Our target is a nucleoid-associated protein from Carboxydothermus: MVSKGKQEVEKLDLDKLLAQGKKELLAKKIETVSPGGGIKVVLNGLMEVMEIKISPSLFKEEKVEYLEKLLKETFNLAAKRAQKIIAEEVEKNLSNSPLSNLFNLFG

We start from this antibody Fv, with VH and VL each numbered sequentially: VH: QVQLVQSGAEVKKPGASVKVSCKASGYTFTVKSYHWVRQAPGQGLEWMGEILPFFGTTNYNEKFKSRVTMTRDTSTSTVYMELSSLRSEDTAVYYCAREVSFDQFGLWGQGTTVTVSS VL: DIQMTQSPSSLSASVGDRVTITCRASQGINNWLAWYQQKPGKAPKLLIYSASKLHTGVPSRFSGSGSGTDFTFTISSLQPEDIATYYCQQSGLDHPTFGQGTKLEIK

This is the structural model for those sequences.
Amino acid sequence: MVSKGKQEVEKLDLDKLLAQGKKELLAKKIETVSPGGGIKVVLNGLMEVMEIKISPSLFKEEKVEYLEKLLKETFNLAAKRAQKIIAEEVEKNLSNSPLSNLFNLFG
Amino acid sequence: QVQLVQSGAEVKKPGASVKVSCKASGYTFTVKSYHWVRQAPGQGLEWMGEILPFFGTTNYNEKFKSRVTMTRDTSTSTVYMELSSLRSEDTAVYYCAREVSFDQFGLWGQGTTVTVSS
Amino acid sequence: DIQMTQSPSSLSASVGDRVTITCRASQGINNWLAWYQQKPGKAPKLLIYSASKLHTGVPSRFSGSGSGTDFTFTISSLQPEDIATYYCQQSGLDHPTFGQGTKLEIK
Repeated sequence: MVSKGKQEVEKLDLDKLLAQGKKELLAKKIETVSPGGGIKVVLNGLMEVMEIKISPSLFKEEKVEYLEKLLKETFNLAAKRAQKIIAEEVEKNLSNSPLSNLFNLFG
Repeated sequence: QVQLVQSGAEVKKPGASVKVSCKASGYTFTVKSYHWVRQAPGQGLEWMGEILPFFGTTNYNEKFKSRVTMTRDTSTSTVYMELSSLRSEDTAVYYCAREVSFDQFGLWGQGTTVTVSS
Repeated sequence: DIQMTQSPSSLSASVGDRVTITCRASQGINNWLAWYQQKPGKAPKLLIYSASKLHTGVPSRFSGSGSGTDFTFTISSLQPEDIATYYCQQSGLDHPTFGQGTKLEIK
């Protein structure tokens, strides 16, 4: 019983921090363009696909395997870059949170 | 001063495994991506893979994917590369490197020589 | 893999000379190219990233240019300490790949 009130206060503070972090990640855009500019993929910081652009020149029948390879590589690169952005944004939010002040008290 | 300090040289027999460590000093270990690049004697540089310690996610060069494992220990700010089923052509210097920008490596460890011989 | 071809494979030049090394990508990589210097027994050292940006602490006699598939690395006035092997490296698509290297010697 004694710790229940403290846990609910800590949970509420965590929920607000996560909501702010989600809002900031939604605002991030990660644009990745294939070599030659034929494919563009835009992800947000939650890894949602916001845009795909494909050059019409890639729609030739003899280029299907090339198009598939290029799409796979472009999406994988975009996902890799998004993970790096997400990691940096989360760390930034932790550094700016009230929890960082408690950490300094123990140091 | 940020530095990458790698474990010492290894001599191995074919079929064995080697695990090389790379300890990062300084700030922000978990959010920086770390890469492994090797160089055989008299040869150029070959990218093996990467790990992002924050998520523990990895990306491997397909050439090594069946034999390589990259891990991290956030409590010691250390990343590891393990290569199994060693062959003589795996004899090389193995470098860890940290990104300055996406897949561009601004900080390098001193290298770890791995010699595979019968 | 995106293949990177450097030219020349080796060269000799005198102190004070302007040195030029080229790098050609098998596909367009926009400006996602780095240049490294490696001295015998040492780890590579980043000189140029994003094709033309000088890394921190690198002397201004080093420069890079190019985009797409054709890139140039220049030492405006060669110094004795510039004896090394130079590598280009792409990060535009797929996983990173390096050129075969250019060995630079002083006459």

Every structure and binding effect here is a model's prediction, and none is an experimental finding.

We begin in VH with E to F at position 50, a CDR-H2 glutamate that rests against the target's K80 and forms salt bridges with K80 and K84. Put simply, the swap is predicted to make this binder stick far less tightly. No reliable pose emerges, but the likely problem is that an aromatic ring cannot balance two lysine charges. The starting design remains the current lead.

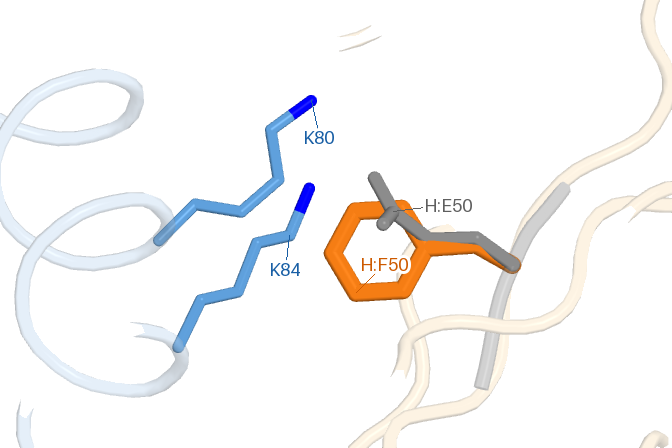
VH E to F at position 50 is laid onto the earlier pose near target K80 and K84, with the old side chain gray, the new one orange and the target blue. Throughout, dashed lines are the polar contacts of just the one model drawn; a bond that most other predictions lack is treated as absent in the text.

Round two makes two VH swaps: N to D at position 59, which grazes target K80, and F to Y at position 102, which lies against R81, K84 and I85. Against the target, this variant is predicted to perform on par with the current lead. D59 gains a salt bridge to K80, while Y102 keeps R81 and K84 but loses I85. The effects may cancel, or both may be small. We keep neither.

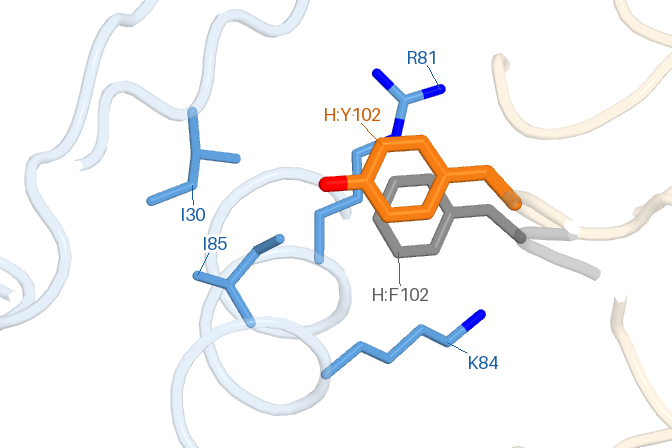
VH F to Y at position 102 appears with target I30, R81, K84 and I85.

Next come T to I at position 30 of VH, which has no stable target contact, and D to L at position 94 of VL, a CDR-L3 aspartate close to the target's E73. Predicted binding improves, and both swaps enter the current lead. VH I30 still makes no lasting contact. VL L94 settles against target N76 and K80, with a backbone hydrogen bond to K80, and VL I2 now meets target P35. Trading repulsion between two acids for packing is a plausible explanation, though the swaps were not tested separately.

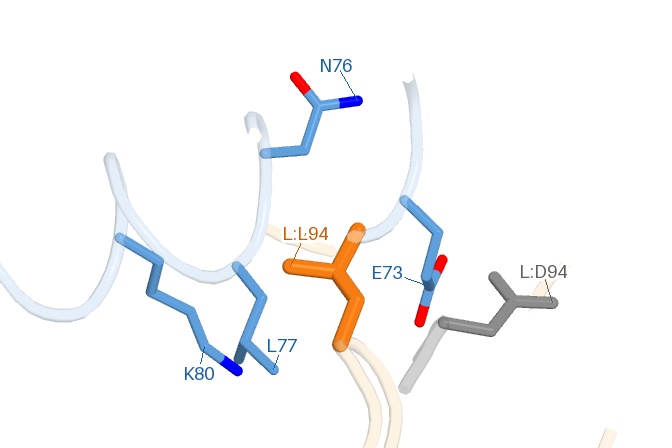
VL D to L at position 94 appears with target E73, N76, L77 and K80.

Round four combines D to S at position 103 of VH, removing salt bridges to target K80 and K84, with L to D at position 94 of VL, undoing the leucine beside N76 and K80. Introducing these is expected to lower binding sharply, and no dependable pose is found. The starting design docked with VL D94, so losing the CDR-H3 charge probably contributes.

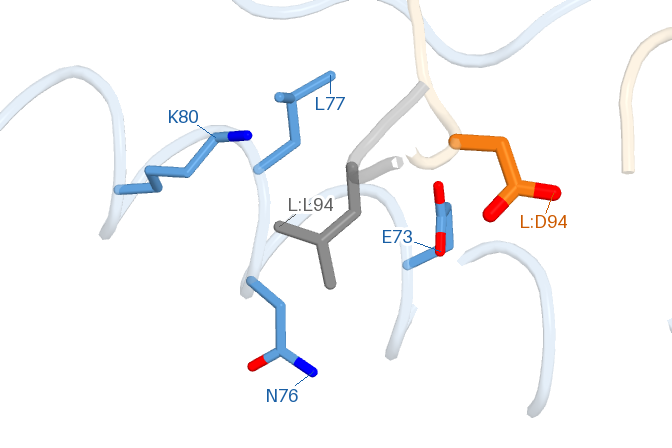
VL L to D at position 94 is laid onto the earlier pose near target E73, N76, L77 and K80.

Now take E to D at position 99 of VH, a CDR-H3 residue that both leans on target K84 and pairs with its charge. Carrying this swap, the binder is predicted to be weaker than the current lead. The salt bridge survives but the packing goes, despite new contacts from VH S33 to K84 and VL L94 to target L77. Aspartate is one carbon shorter, so reach seems to matter alongside charge.

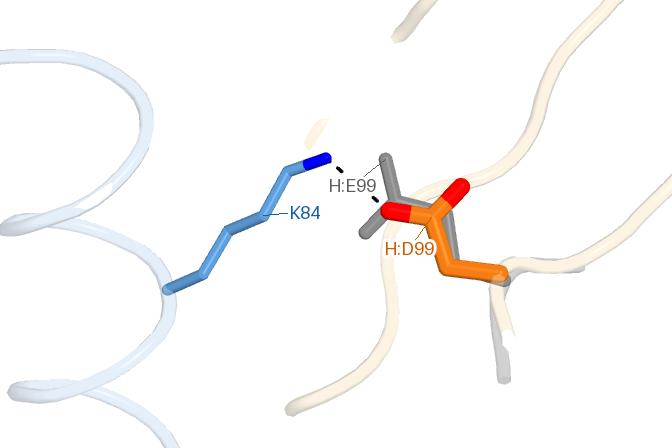
VH E to D at position 99 appears with target K84.

Round six is K to N at position 32 of VH, a CDR-H1 lysine that forms a salt bridge with target E88. In the model, the swap makes the binder stick less tightly. The short, neutral asparagine finds no stable partner, which suggests the ion pair is useful. The lysine stays.

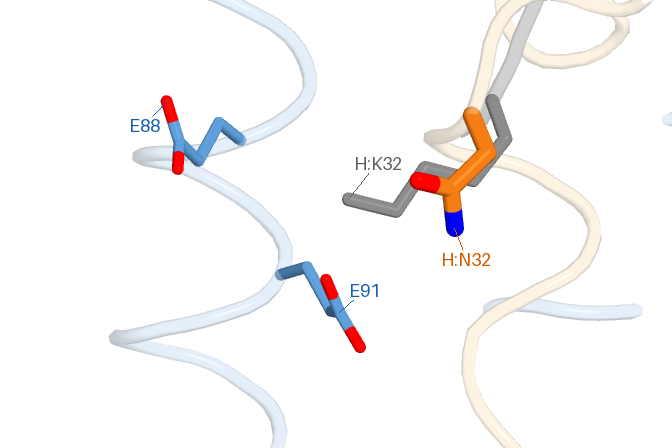
VH K to N at position 32 appears with target E88 and E91.

Round seven pairs E to Q at position 99 of VH, the partner of target K84, with G to F at position 28 of VL, whose backbone hydrogen-bonds to that of target G36. This variant's predicted performance is far worse than the current lead's. Q99 still touches K84, with a hydrogen bond replacing the salt bridge, and F28 rests on G36 without the backbone bond. The VH K32 salt bridge and VL I2 contact also disappear. Lost charge, added bulk or both could be responsible.

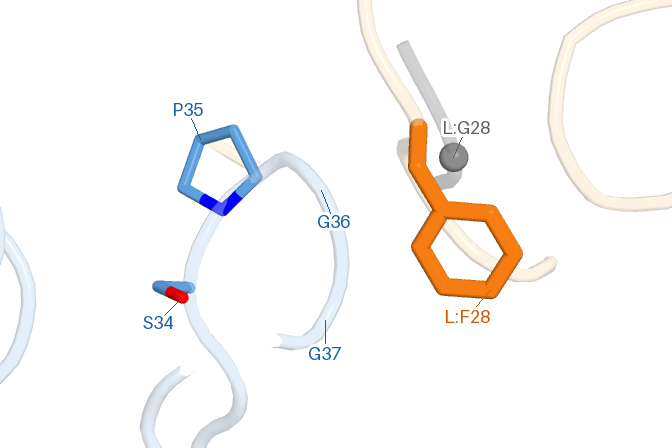
VL G to F at position 28 appears with target S34, P35, G36 and G37.

In CDR-L3 of VL, we try S to A at position 91, whose backbone hydrogen-bonds to target R81, and L to R at position 93, which sits against target P35. Computed binding holds. Both contacts persist, as makes sense for a bond that needs no serine hydroxyl and an arginine with a long hydrocarbon stem. VH S33 picks up target K84, while VL I2 and G28 lose the target loop. The current lead is unchanged.

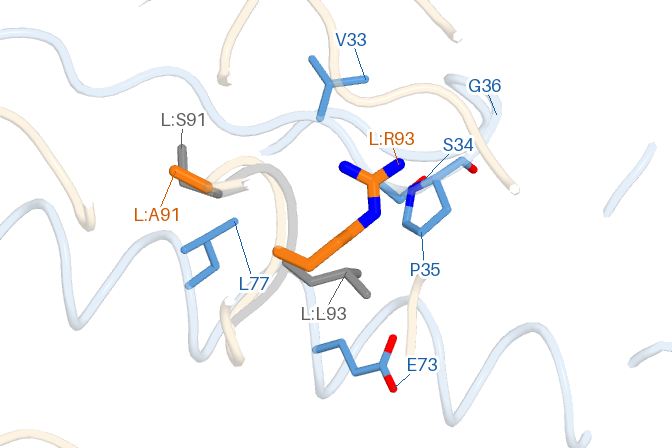
VL L to R at position 93 and S to A at position 91 appear with target V33, S34, P35, G36, E73 and L77.

Round nine brings T to S at position 28 of VH, which has no firm contact in the current lead, and L to E at position 94 of VL, beside target N76 and K80. Introducing the pair is predicted to lower binding. S28 only brushes target E91, E94 puts a negative charge back near target E73, and the VL I2 and G28 contacts are lost. Renewed repulsion is the likelier cause.

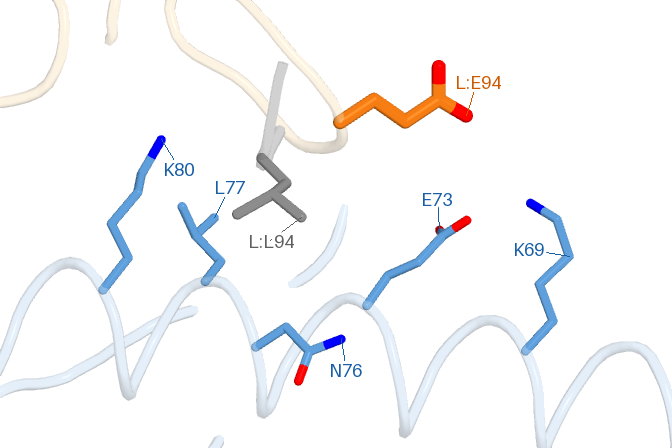
VL L to E at position 94 appears with target K69, E73, N76, L77 and K80.

Staying in VL, consider L to I at position 93, against target P35, with L to N at position 94, against N76 and K80. With these, the binder is probably weaker than the current lead, the model says. I93 keeps P35, but N94 touches target E73 instead of the leucine's partners. VH S33 gains target K84, and VL I2 and G28 again let go. Avoiding a negative charge at 94 may not be enough.

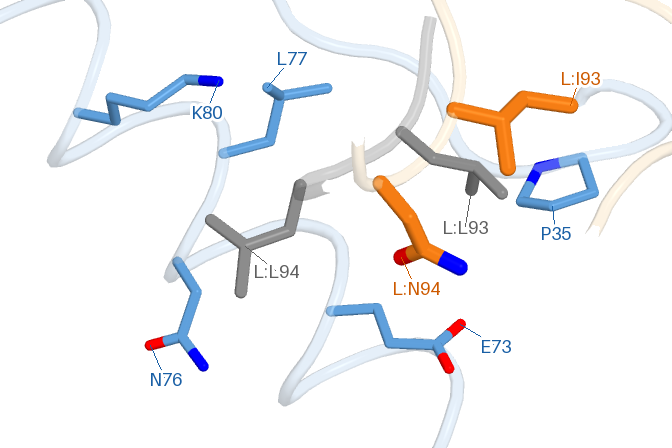
VL L to N at position 94 and L to I at position 93 appear with target P35, E73, N76, L77 and K80.

Round eleven joins S to D at position 33 of VH, which lightly touches target K84, to G to Y at position 28 of VL, the backbone partner of target G36. Simply put, we get a far looser predicted binder, with no trustworthy pose. The aspartate might crowd the acids already around K84, or the tyrosine might not fit beside the loop. We cannot separate the two.

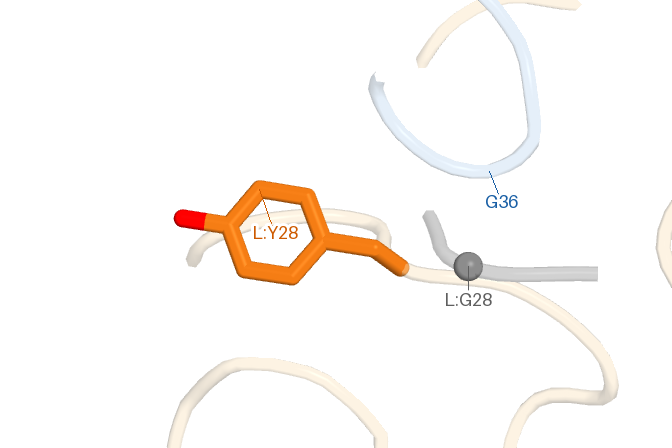
VL G to Y at position 28 appears with target G36.

Moving to CDR-H2 of VH, we make L to Y at position 52, which lies on target Q83 and K84, and F to L at position 54, which covers A87 and V90. Against the target, the modelled variant does far worse than the current lead and has no convincing pose. Enlarging one side chain while shrinking the other may spoil their fit along the helix.

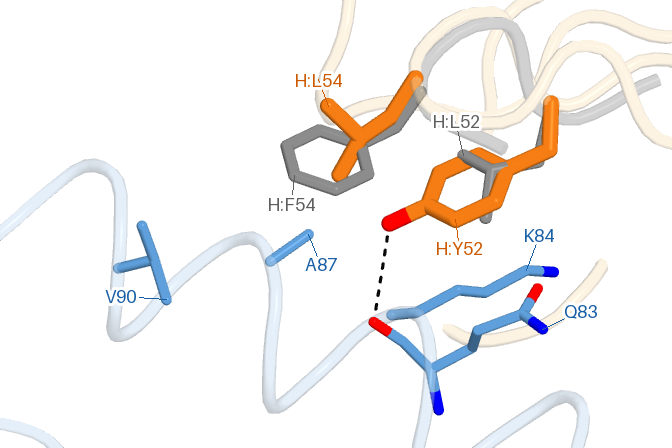
VH L to Y at position 52 and F to L at position 54 appear with target Q83, K84, A87 and V90.

Round thirteen also concerns VH: V to I at position 31, against target A87 and E91, and E to W at position 50, the partner of K80 and K84. Predicted binding worsens greatly. I31 adds contacts with target E88 and F103, and W50 lies against both lysines, but its position no longer supplies salt bridges. The VH K32 bridge and VL I2 contact go too. As in round one, a ring seems a poor substitute for that acid.

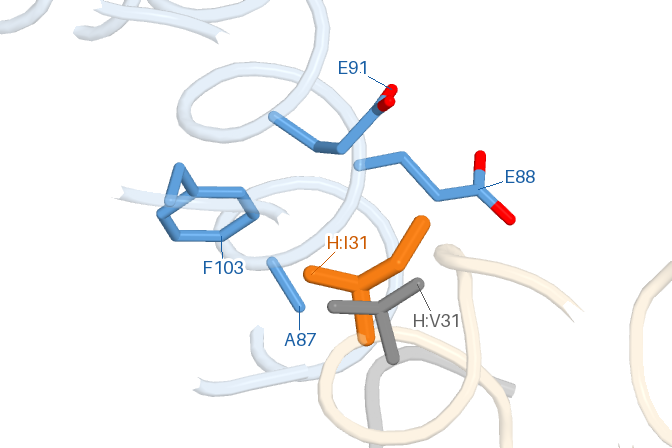
VH V to I at position 31 appears with target A87, E88, E91 and F103.

Back in VL, we try L to P at position 93, next to target P35, and L to I at position 94, next to N76 and K80. Introducing them should lower binding, according to the prediction. P93 touches P35 and L77, while I94 has no stable contact. Proline may reshape the loop, or isoleucine's earlier branch may fit poorly where leucine sat.

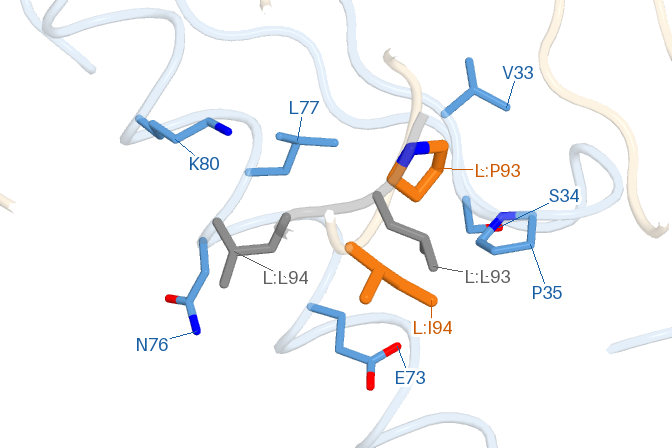
VL L to P at position 93 and L to I at position 94 appear with target V33, S34, P35, E73, N76, L77 and K80.

Round fifteen changes two residues without stable target contacts: F to L at position 105 of VH and N to Q at position 30 of VL. Carrying both, the binder is predicted to be stronger, and it becomes the current lead. VL Q30 now reaches V33 on a target strand, presumably through its extra length. VH L105 still makes no steady contact but could act indirectly, so neither swap gets sole credit.

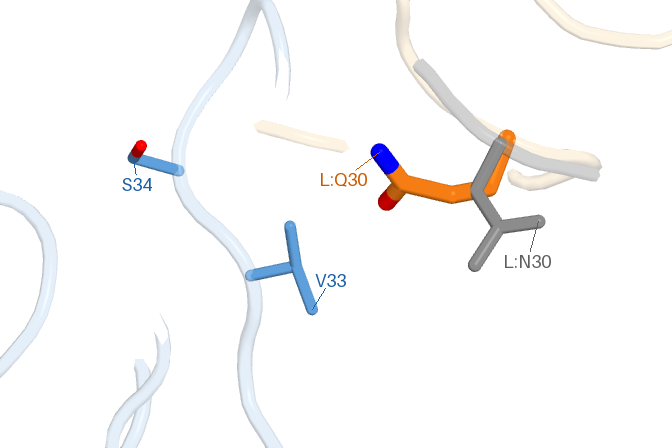
VL N to Q at position 30 appears with target V33 and S34.

Next is L to S at position 93 of VL, where the leucine now touches target P35 and E73. Put simply, the swap makes the modelled binder stick more tightly, and it joins the current lead. Serine only skims target P35, L77 and K80, so the contacts do not explain the gain. Perhaps a smaller residue lets the loop settle.

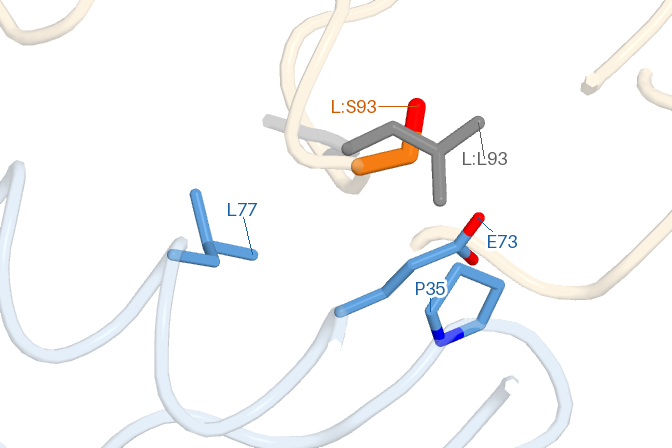
VL L to S at position 93 appears with target P35, E73 and L77.

Round seventeen combines T to S at position 57 of VH, which touches and hydrogen-bonds to target Q83, with N to S at position 31 of VL, which has no stable contact. The variant is predicted to perform on par with the current lead. S57 loses the packing but keeps the hydrogen bond, suggesting the hydroxyl matters more than the methyl, and VL S31 stays unengaged. Neither is adopted.

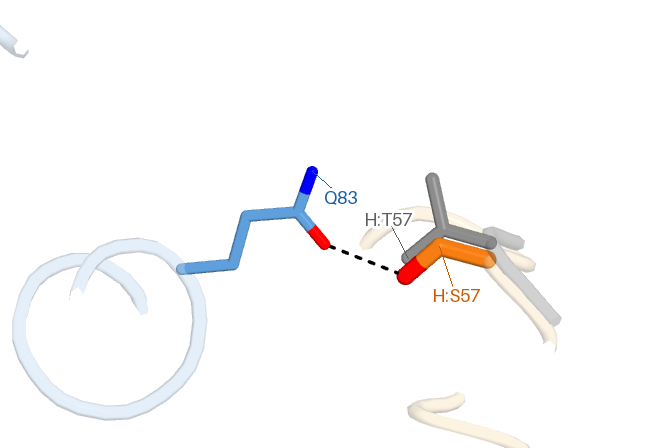
VH T to S at position 57 appears with target Q83.

The best design overall is therefore the one from round sixteen, carrying VH I30 and L105 and VL Q30, S93 and L94: VH: QVQLVQSGAEVKKPGASVKVSCKASGYTFIVKSYHWVRQAPGQGLEWMGEILPFFGTTNYNEKFKSRVTMTRDTSTSTVYMELSSLRSEDTAVYYCAREVSFDQLGLWGQGTTVTVSS VL: DIQMTQSPSSLSASVGDRVTITCRASQGIQNWLAWYQQKPGKAPKLLIYSASKLHTGVPSRFSGSGSGTDFTFTISSLQPEDIATYYCQQSGSLHPTFGQGTKLEIK

It is predicted to bind far better than the starting design, with moderate confidence in the interface. In this model, VH I30 also reaches target F106.

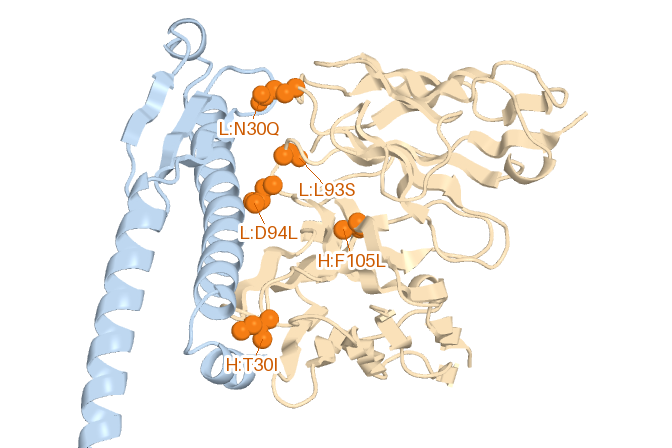
The whole final complex shows the target in pale blue, the binder in pale orange and the side chains changed from the start as orange spheres.

So what does this target want? The predictions favor acids at VH 50, 99 and 103 around the target's K80 and K84, with glutamate's length at 99, and a lysine at VH 32 facing E88. They favor keeping VH V31, L52, F54, F55 and F102 as nonpolar cover along that helix, with a hydroxyl at VH 57 for Q83. In VL, they favor leucine at 94, a small serine at 93, glycine at 28 against the target's G36 and, more tentatively, glutamine at 30 reaching V33. They weigh against rings at VH 50, acids at VL 94 near the target's E73 and, on evidence from paired swaps only, bulk at VL 28.